Client: The target is a bacterial STAS domain-containing protein: MQKYQLPHHLTFNNIKVVYQEVVALIHQGDALEISFDYIDTPNTLCSAFILACIKVSKAHHKKIFFVHVPKGVFVLLEHQDLISVVEGYCS

The starting binder is this nanobody: QVQLVESGGGLVQAEGSLRLSCLVSGDGVDLFLIGWYRQAPGKQREFVARILGETTIKYADSVRGRFTISKDNSKKTLYLQMGSLQPEDTAVYYCRLIDGYAYWGQGTQVTVSS

Structure prediction before any mutation:
Amino acid sequence: MQKYQLPHHLTFNNIKVVYQEVVALIHQGDALEISFDYIDTPNTLCSAFILACIKVSKAHHKKIFFVHVPKGVFVLLEHQDLISVVEGYCS
Amino acid sequence: QVQLVESGGGLVQAEGSLRLSCLVSGDGVDLFLIGWYRQAPGKQREFVARILGETTIKYADSVRGRFTISKDNSKKTLYLQMGSLQPEDTAVYYCRLIDGYAYWGQGTQVTVSS
């Protein structure tokens, strides 16, 4: 299983590049683990990124897993009624 | 090393009640996102109920009004009070915690006879 480590922040300046790198890794293998271990200031880009990755993985029949997702991201997901969508992709 | 151990399962008559417990062990563990899932023989595992934080609770539609989820942070224990049990509630019930990683318990069997 391939692994990708997110940077300490997801920002408008880096999100396109981060997403492109993750999508490339999704296409390369059967499964990808995406780590939030370095994320120290969760924001709505984190929840948007998670959902975009899930959409791509489903469209291409690939497996993705998120680890070390911060509590703040789950709070944001709950406000959007998306915990049920995301929780199955946490490992 | 986080461990989840379910207990309280058993055989019960239809319309009966059971109370399940899930004891979580491990240093520094936080019961922030924790819940119950179940799997009937030959079927996929399905969501039953979860707690996010201290007050945000969600139930599957099939159990709403019959089951009550709760937790005791000081005892590191998750509970499921199951009432008005029906044969279709027969399954292995699993505790799941998300705290950095996702952890599963070994499950406890609930069998509801008609």

How does it sit?

Consultant: All structures and changes in binding here are computed, not measured. Numbering is sequential along each chain, not an antibody scheme. The binder's L33, L52 and I98 gather around the target's F74, while D30 and F32 meet its K71. Binder R50 and Y37 engage target E87, and the CDR3 loop runs past the target's V67, H68, C90 and S91.

Client: What does Y101->W do in CDR3?

Consultant: Predicted binding is weaker. Tryptophan still lies against the target's V67, H68 and S91, but tyrosine's hydrogen bond to H68 goes, as does the contact between binder I98 and target C90. Extra ring surface apparently cannot repay those losses.

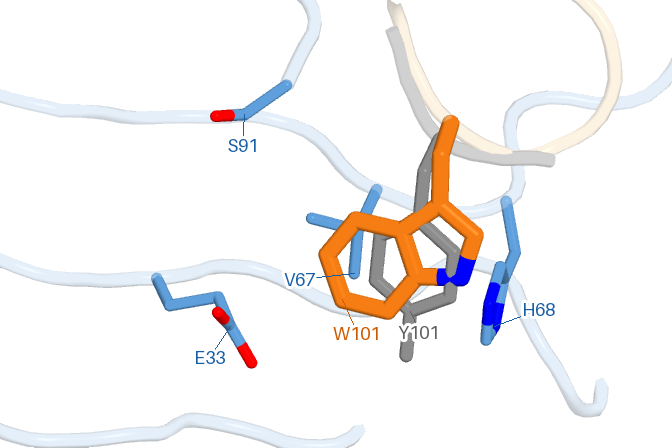
Y101->W beside target E33, V67, H68 and S91, with the old side chain gray, the new one orange and target residues blue. These views use one predicted model apiece and draw its polar contacts as dashes; a bond that most other predictions lack is treated as absent in the text.

Client: And L52->A in CDR2?

Consultant: It is far inferior by the score, with no reliable placement on the target. Leucine rests against the target's F74, E78 and I83, and alanine is probably too short to fill that space.

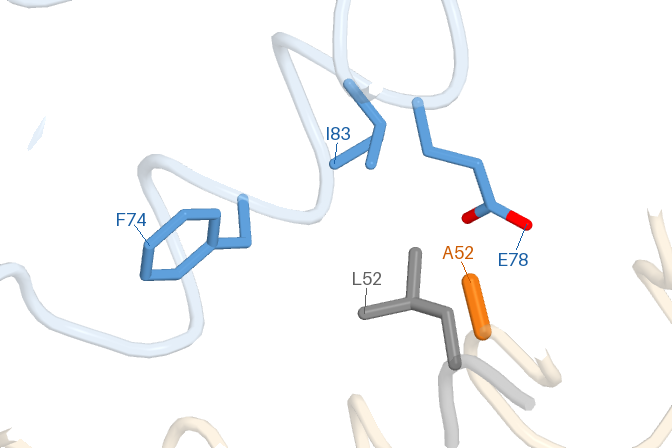
L52->A with target F74, E78 and I83.

Client: What about Y101->R?

Consultant: Predicted binding is improved, so this design becomes the parent, the base for further swaps. Arginine gives up the target's H68 but keeps V67 and S91 and forms a salt bridge with its E33. That charge pairing likely explains the gain.

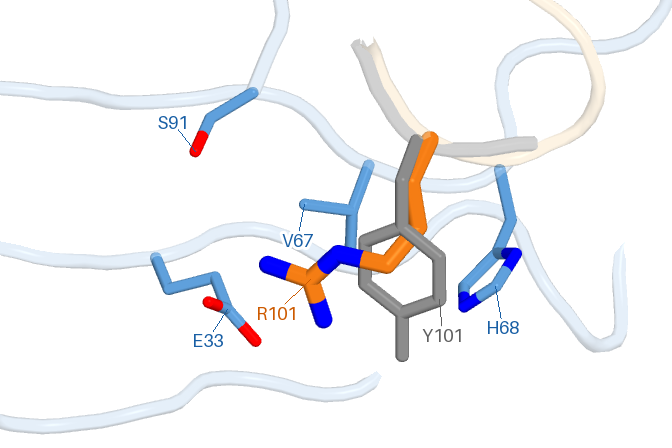
Y101->R near target E33, V67, H68 and S91.

Client: How does F32->E fare in CDR1?

Consultant: Predicted binding is much weaker, and the complex becomes uncertain. The parent's phenylalanine leans on the target's K71. Glutamate could in principle pair with that lysine, but a nonpolar surface along its long side chain seems to matter more.

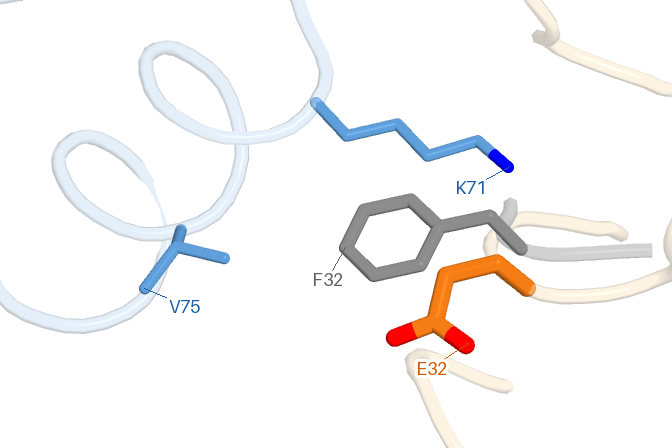
F32->E next to target K71 and V75.

Client: What happens with F32->L/A102->S?

Consultant: The pair is predicted to be very harmful, leaving no trustworthy binding arrangement. Leucine removes the ring against target K71, while serine adds a hydroxyl where alanine nestles against target S91 and shares a backbone hydrogen bond with it. Either swap could be responsible.

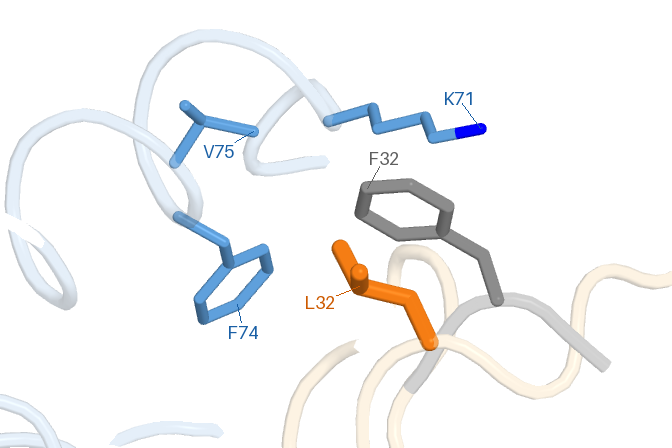
The F32->L swap with target K71, F74 and V75.

Client: And G100->A/R101->G?

Consultant: Predicted binding is reduced. The backbone hydrogen bond from position 100 to target H68 disappears, along with arginine's salt bridge to target E33. The new residues only graze the target's end, and binder I98 leaves target C90. The loop seems to loosen, though the two effects cannot be separated.

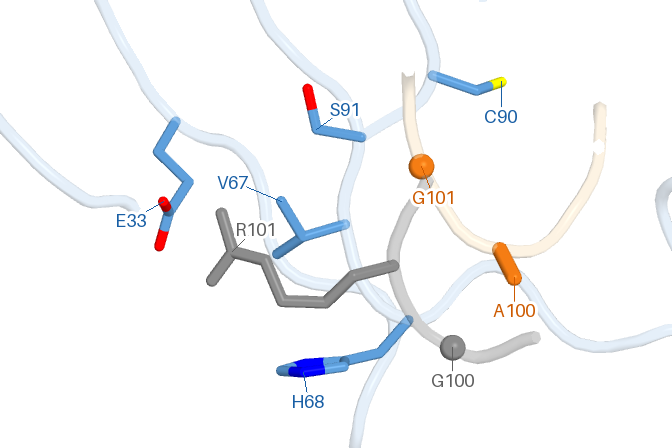
G100->A/R101->G among target E33, V67, H68, C90 and S91.

Client: What does A102->E do?

Consultant: This design is far inferior by the score, and its position on the target is unresolved. Alanine sits close against S91, the target's last residue. A longer, charged side chain may not fit there.

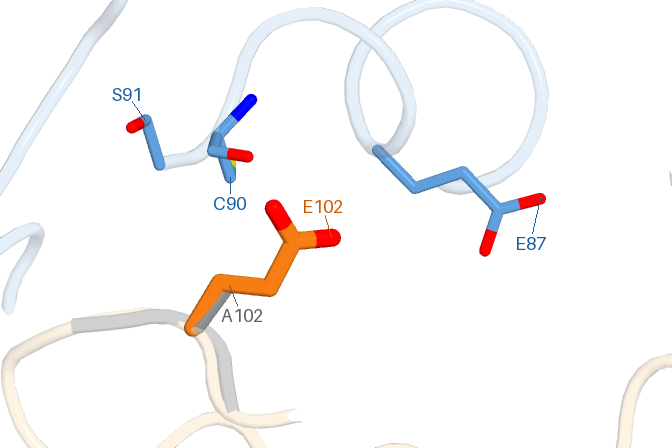
A102->E laid onto the parent's modelled arrangement, with target E87, C90 and S91.

Client: How about D30->R in CDR1?

Consultant: It is predicted to be harmful. Aspartate forms a salt bridge with target K71, whereas arginine brings two positive charges together, the likely cause. Binder F32 gains contact with target F74, but I98 again loses target C90.

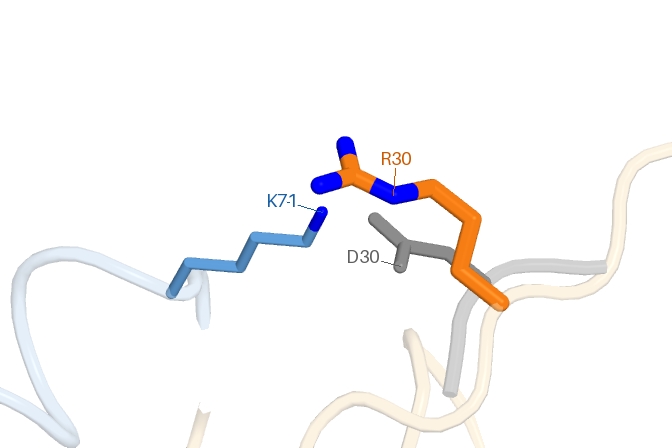
D30->R beside target K71.

Client: What comes of F32->L/G100->L?

Consultant: Predicted binding falls sharply, with no dependable model of the complex. The ring on target K71 goes, and a bulky side chain replaces the glycine whose backbone bonds to target H68. Crowding is plausible, but leucine at 32 is never tried alone, so the cause stays open.

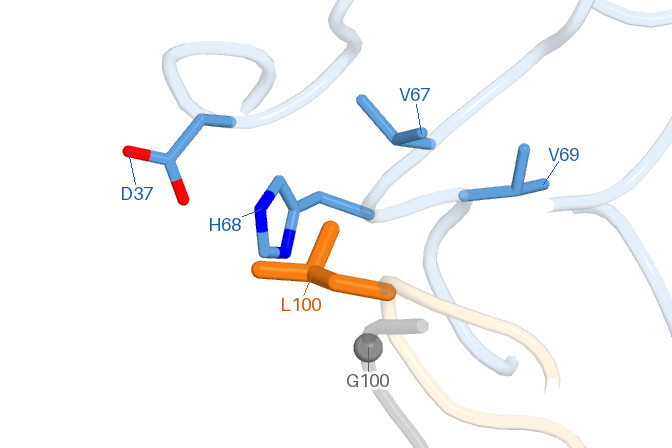
The G100->L swap overlaid on the parent's modelled arrangement, with target D37, V67, H68 and V69.

Client: And A102->Y?

Consultant: Predicted binding is much weaker, and where the nanobody sits is in doubt. Tyrosine and glutamate differ in chemistry but both exceed alanine in size, which suggests little room beside target S91.

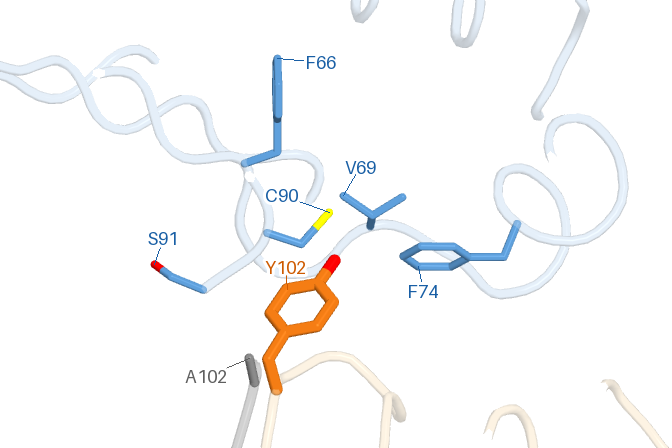
A102->Y with target F66, V69, F74, C90 and S91.

Client: What about F32->Y/R96->Y?

Consultant: By the score it is greatly inferior, and no convincing complex emerges. Position 32 keeps a ring for target K71 but gains a hydroxyl. CDR3 loses the arginine that hydrogen-bonds to the backbone of target E87 and C90. That loss could be costly, though neither swap is isolated.

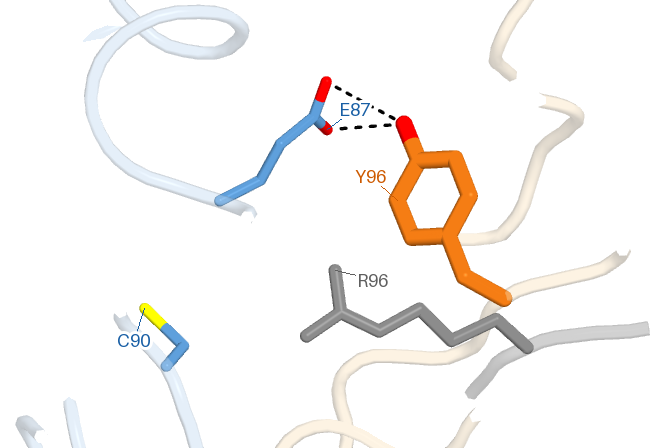
The R96->Y swap near target E87 and C90.

Client: How does L33->F do in CDR1?

Consultant: Predicted binding is stronger, and this is the new parent. Leucine touches only the target's F74, while phenylalanine reaches I83 as well. The larger ring probably covers this hydrophobic patch more fully.

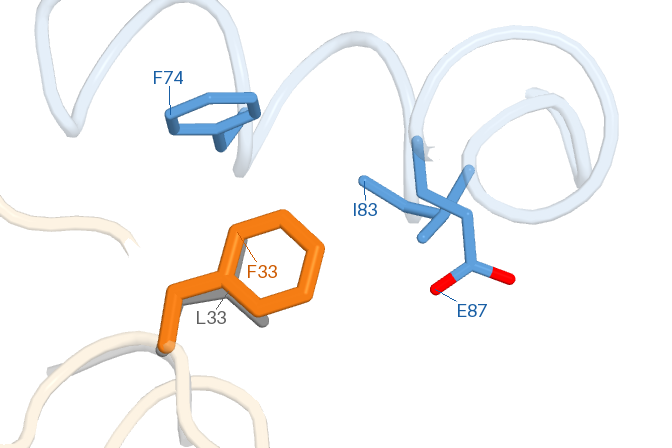
L33->F with target F74, I83 and E87.

Client: And R50->S in CDR2?

Consultant: The swap is predicted to be very harmful, and the nanobody has no clear placement. Arginine lies along target I83 and forms a salt bridge with E87. Serine has neither the length nor the charge to do the same.

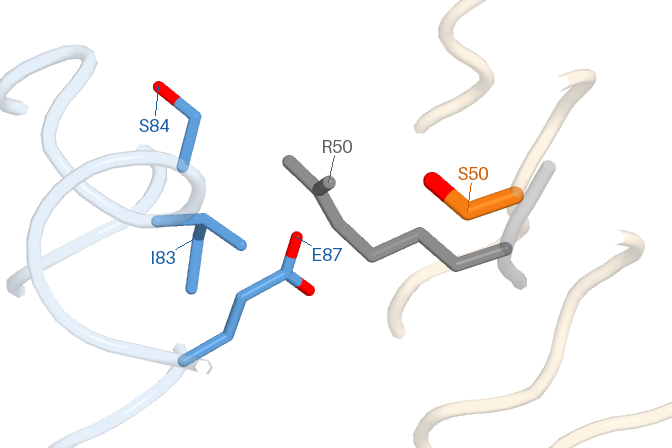
R50->S facing target I83, S84 and E87.

Client: What does F32->W/D99->N do?

Consultant: It is superior by the score and takes over as parent. Tryptophan extends the contact from target K71 to F74 and V75. Binder R50 gains a hydrogen bond to target S84, while L52 loses target F74. Position 99 in CDR3 makes no lasting contact before or after. The broader ring is a plausible explanation, but removing aspartate's charge may also contribute.

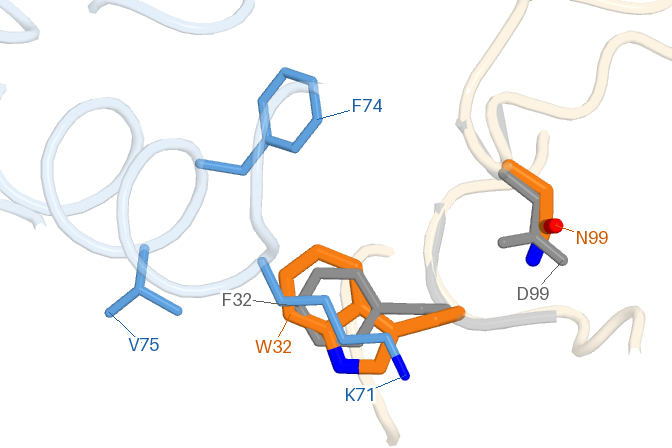
F32->W/D99->N with target K71, F74 and V75.

Client: What about R50->V?

Consultant: Predicted binding is greatly reduced, and the modelled complex is unreliable. Valine could offer target I83 a nonpolar surface, but cannot replace arginine's bonds to S84 and E87. Together with serine, this points to a need for reach and positive charge.

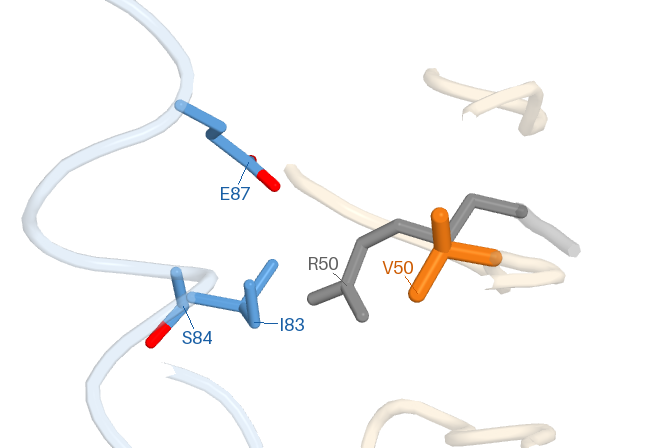
R50->V near target I83, S84 and E87.

Client: How does R101->W fare?

Consultant: Predicted binding is much weaker. Tryptophan contacts the target's V67, H68 and S91, but the salt bridge to E33 goes and binder I98 parts from target C90. Having trailed tyrosine and now arginine, it suggests this position benefits more from a polar bond than from bulk.

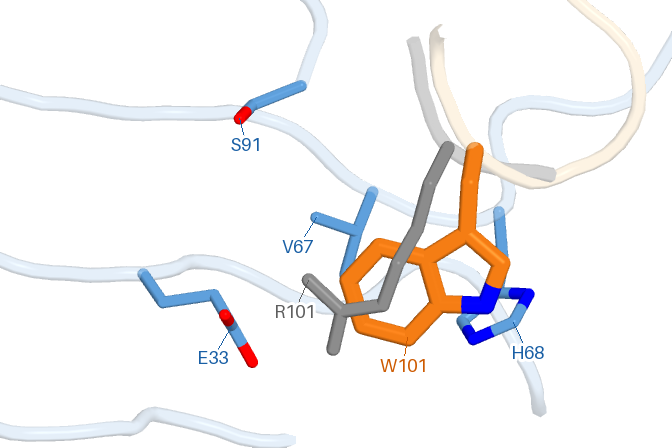
R101->W beside target E33, V67, H68 and S91.

Client: And R50->T/I98->V?

Consultant: The design is far inferior by the score, with no credible fit to the target. Threonine removes arginine's bonds to target S84 and E87, and valine shortens a side chain that touches target F74 and C90. The other results at 50 suggest that threonine could suffice to explain this, so valine's effect is unknown.

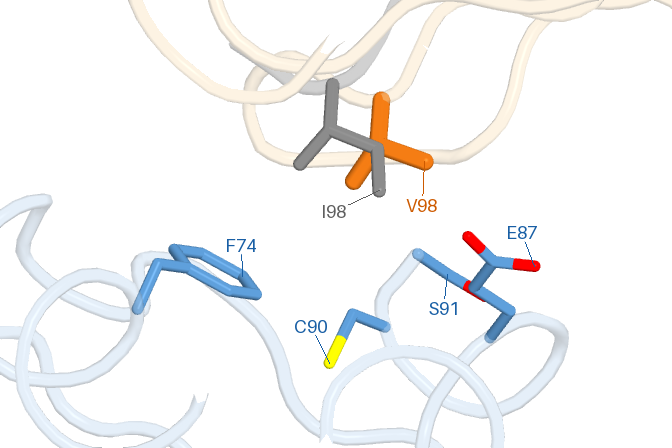
The I98->V swap with target F74, E87, C90 and S91.

Client: Which design is best overall?

Consultant: The one carrying F32->W/L33->F/D99->N/Y101->R. It is far superior to the start by the score, and its interface is predicted with confidence.

Its sequence is: QVQLVESGGGLVQAEGSLRLSCLVSGDGVDLWFIGWYRQAPGKQREFVARILGETTIKYADSVRGRFTISKDNSKKTLYLQMGSLQPEDTAVYYCRLINGRAYWGQGTQVTVSS

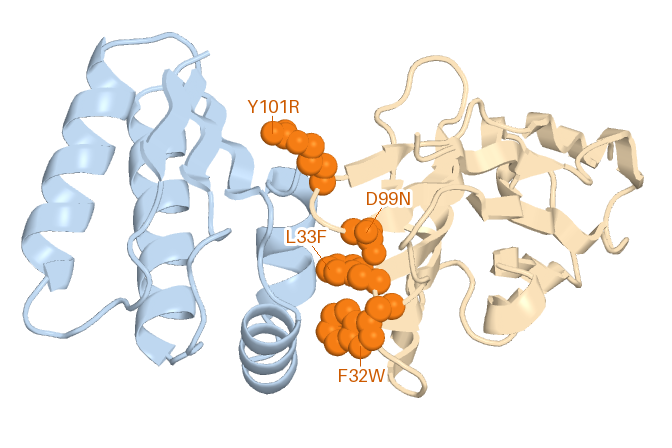
The whole final complex, with the target pale blue, the binder pale orange and side chains that differ from the start as orange spheres.

Client: So what does this target want from a binder?

Consultant: The predictions favor broad hydrophobic cover over the target's F74, V75 and I83. Binder F33 and L52 supply it, along with I98 and W32, though tryptophan's benefit is seen only together with N99.

Around that patch they favor complementary charges: binder D30 for target K71, R50 for target E87, and R101 for target E33. Binder R96 and G100 bond to the target's backbone and seem worth keeping, although neither is changed alone. Position 102 appears to need a small side chain such as alanine.

The predictions argue against shortening the side chains at binder positions 50 or 52, placing a positive charge at 30 or glutamate at 32, using tryptophan at 101, and adding bulk at 102.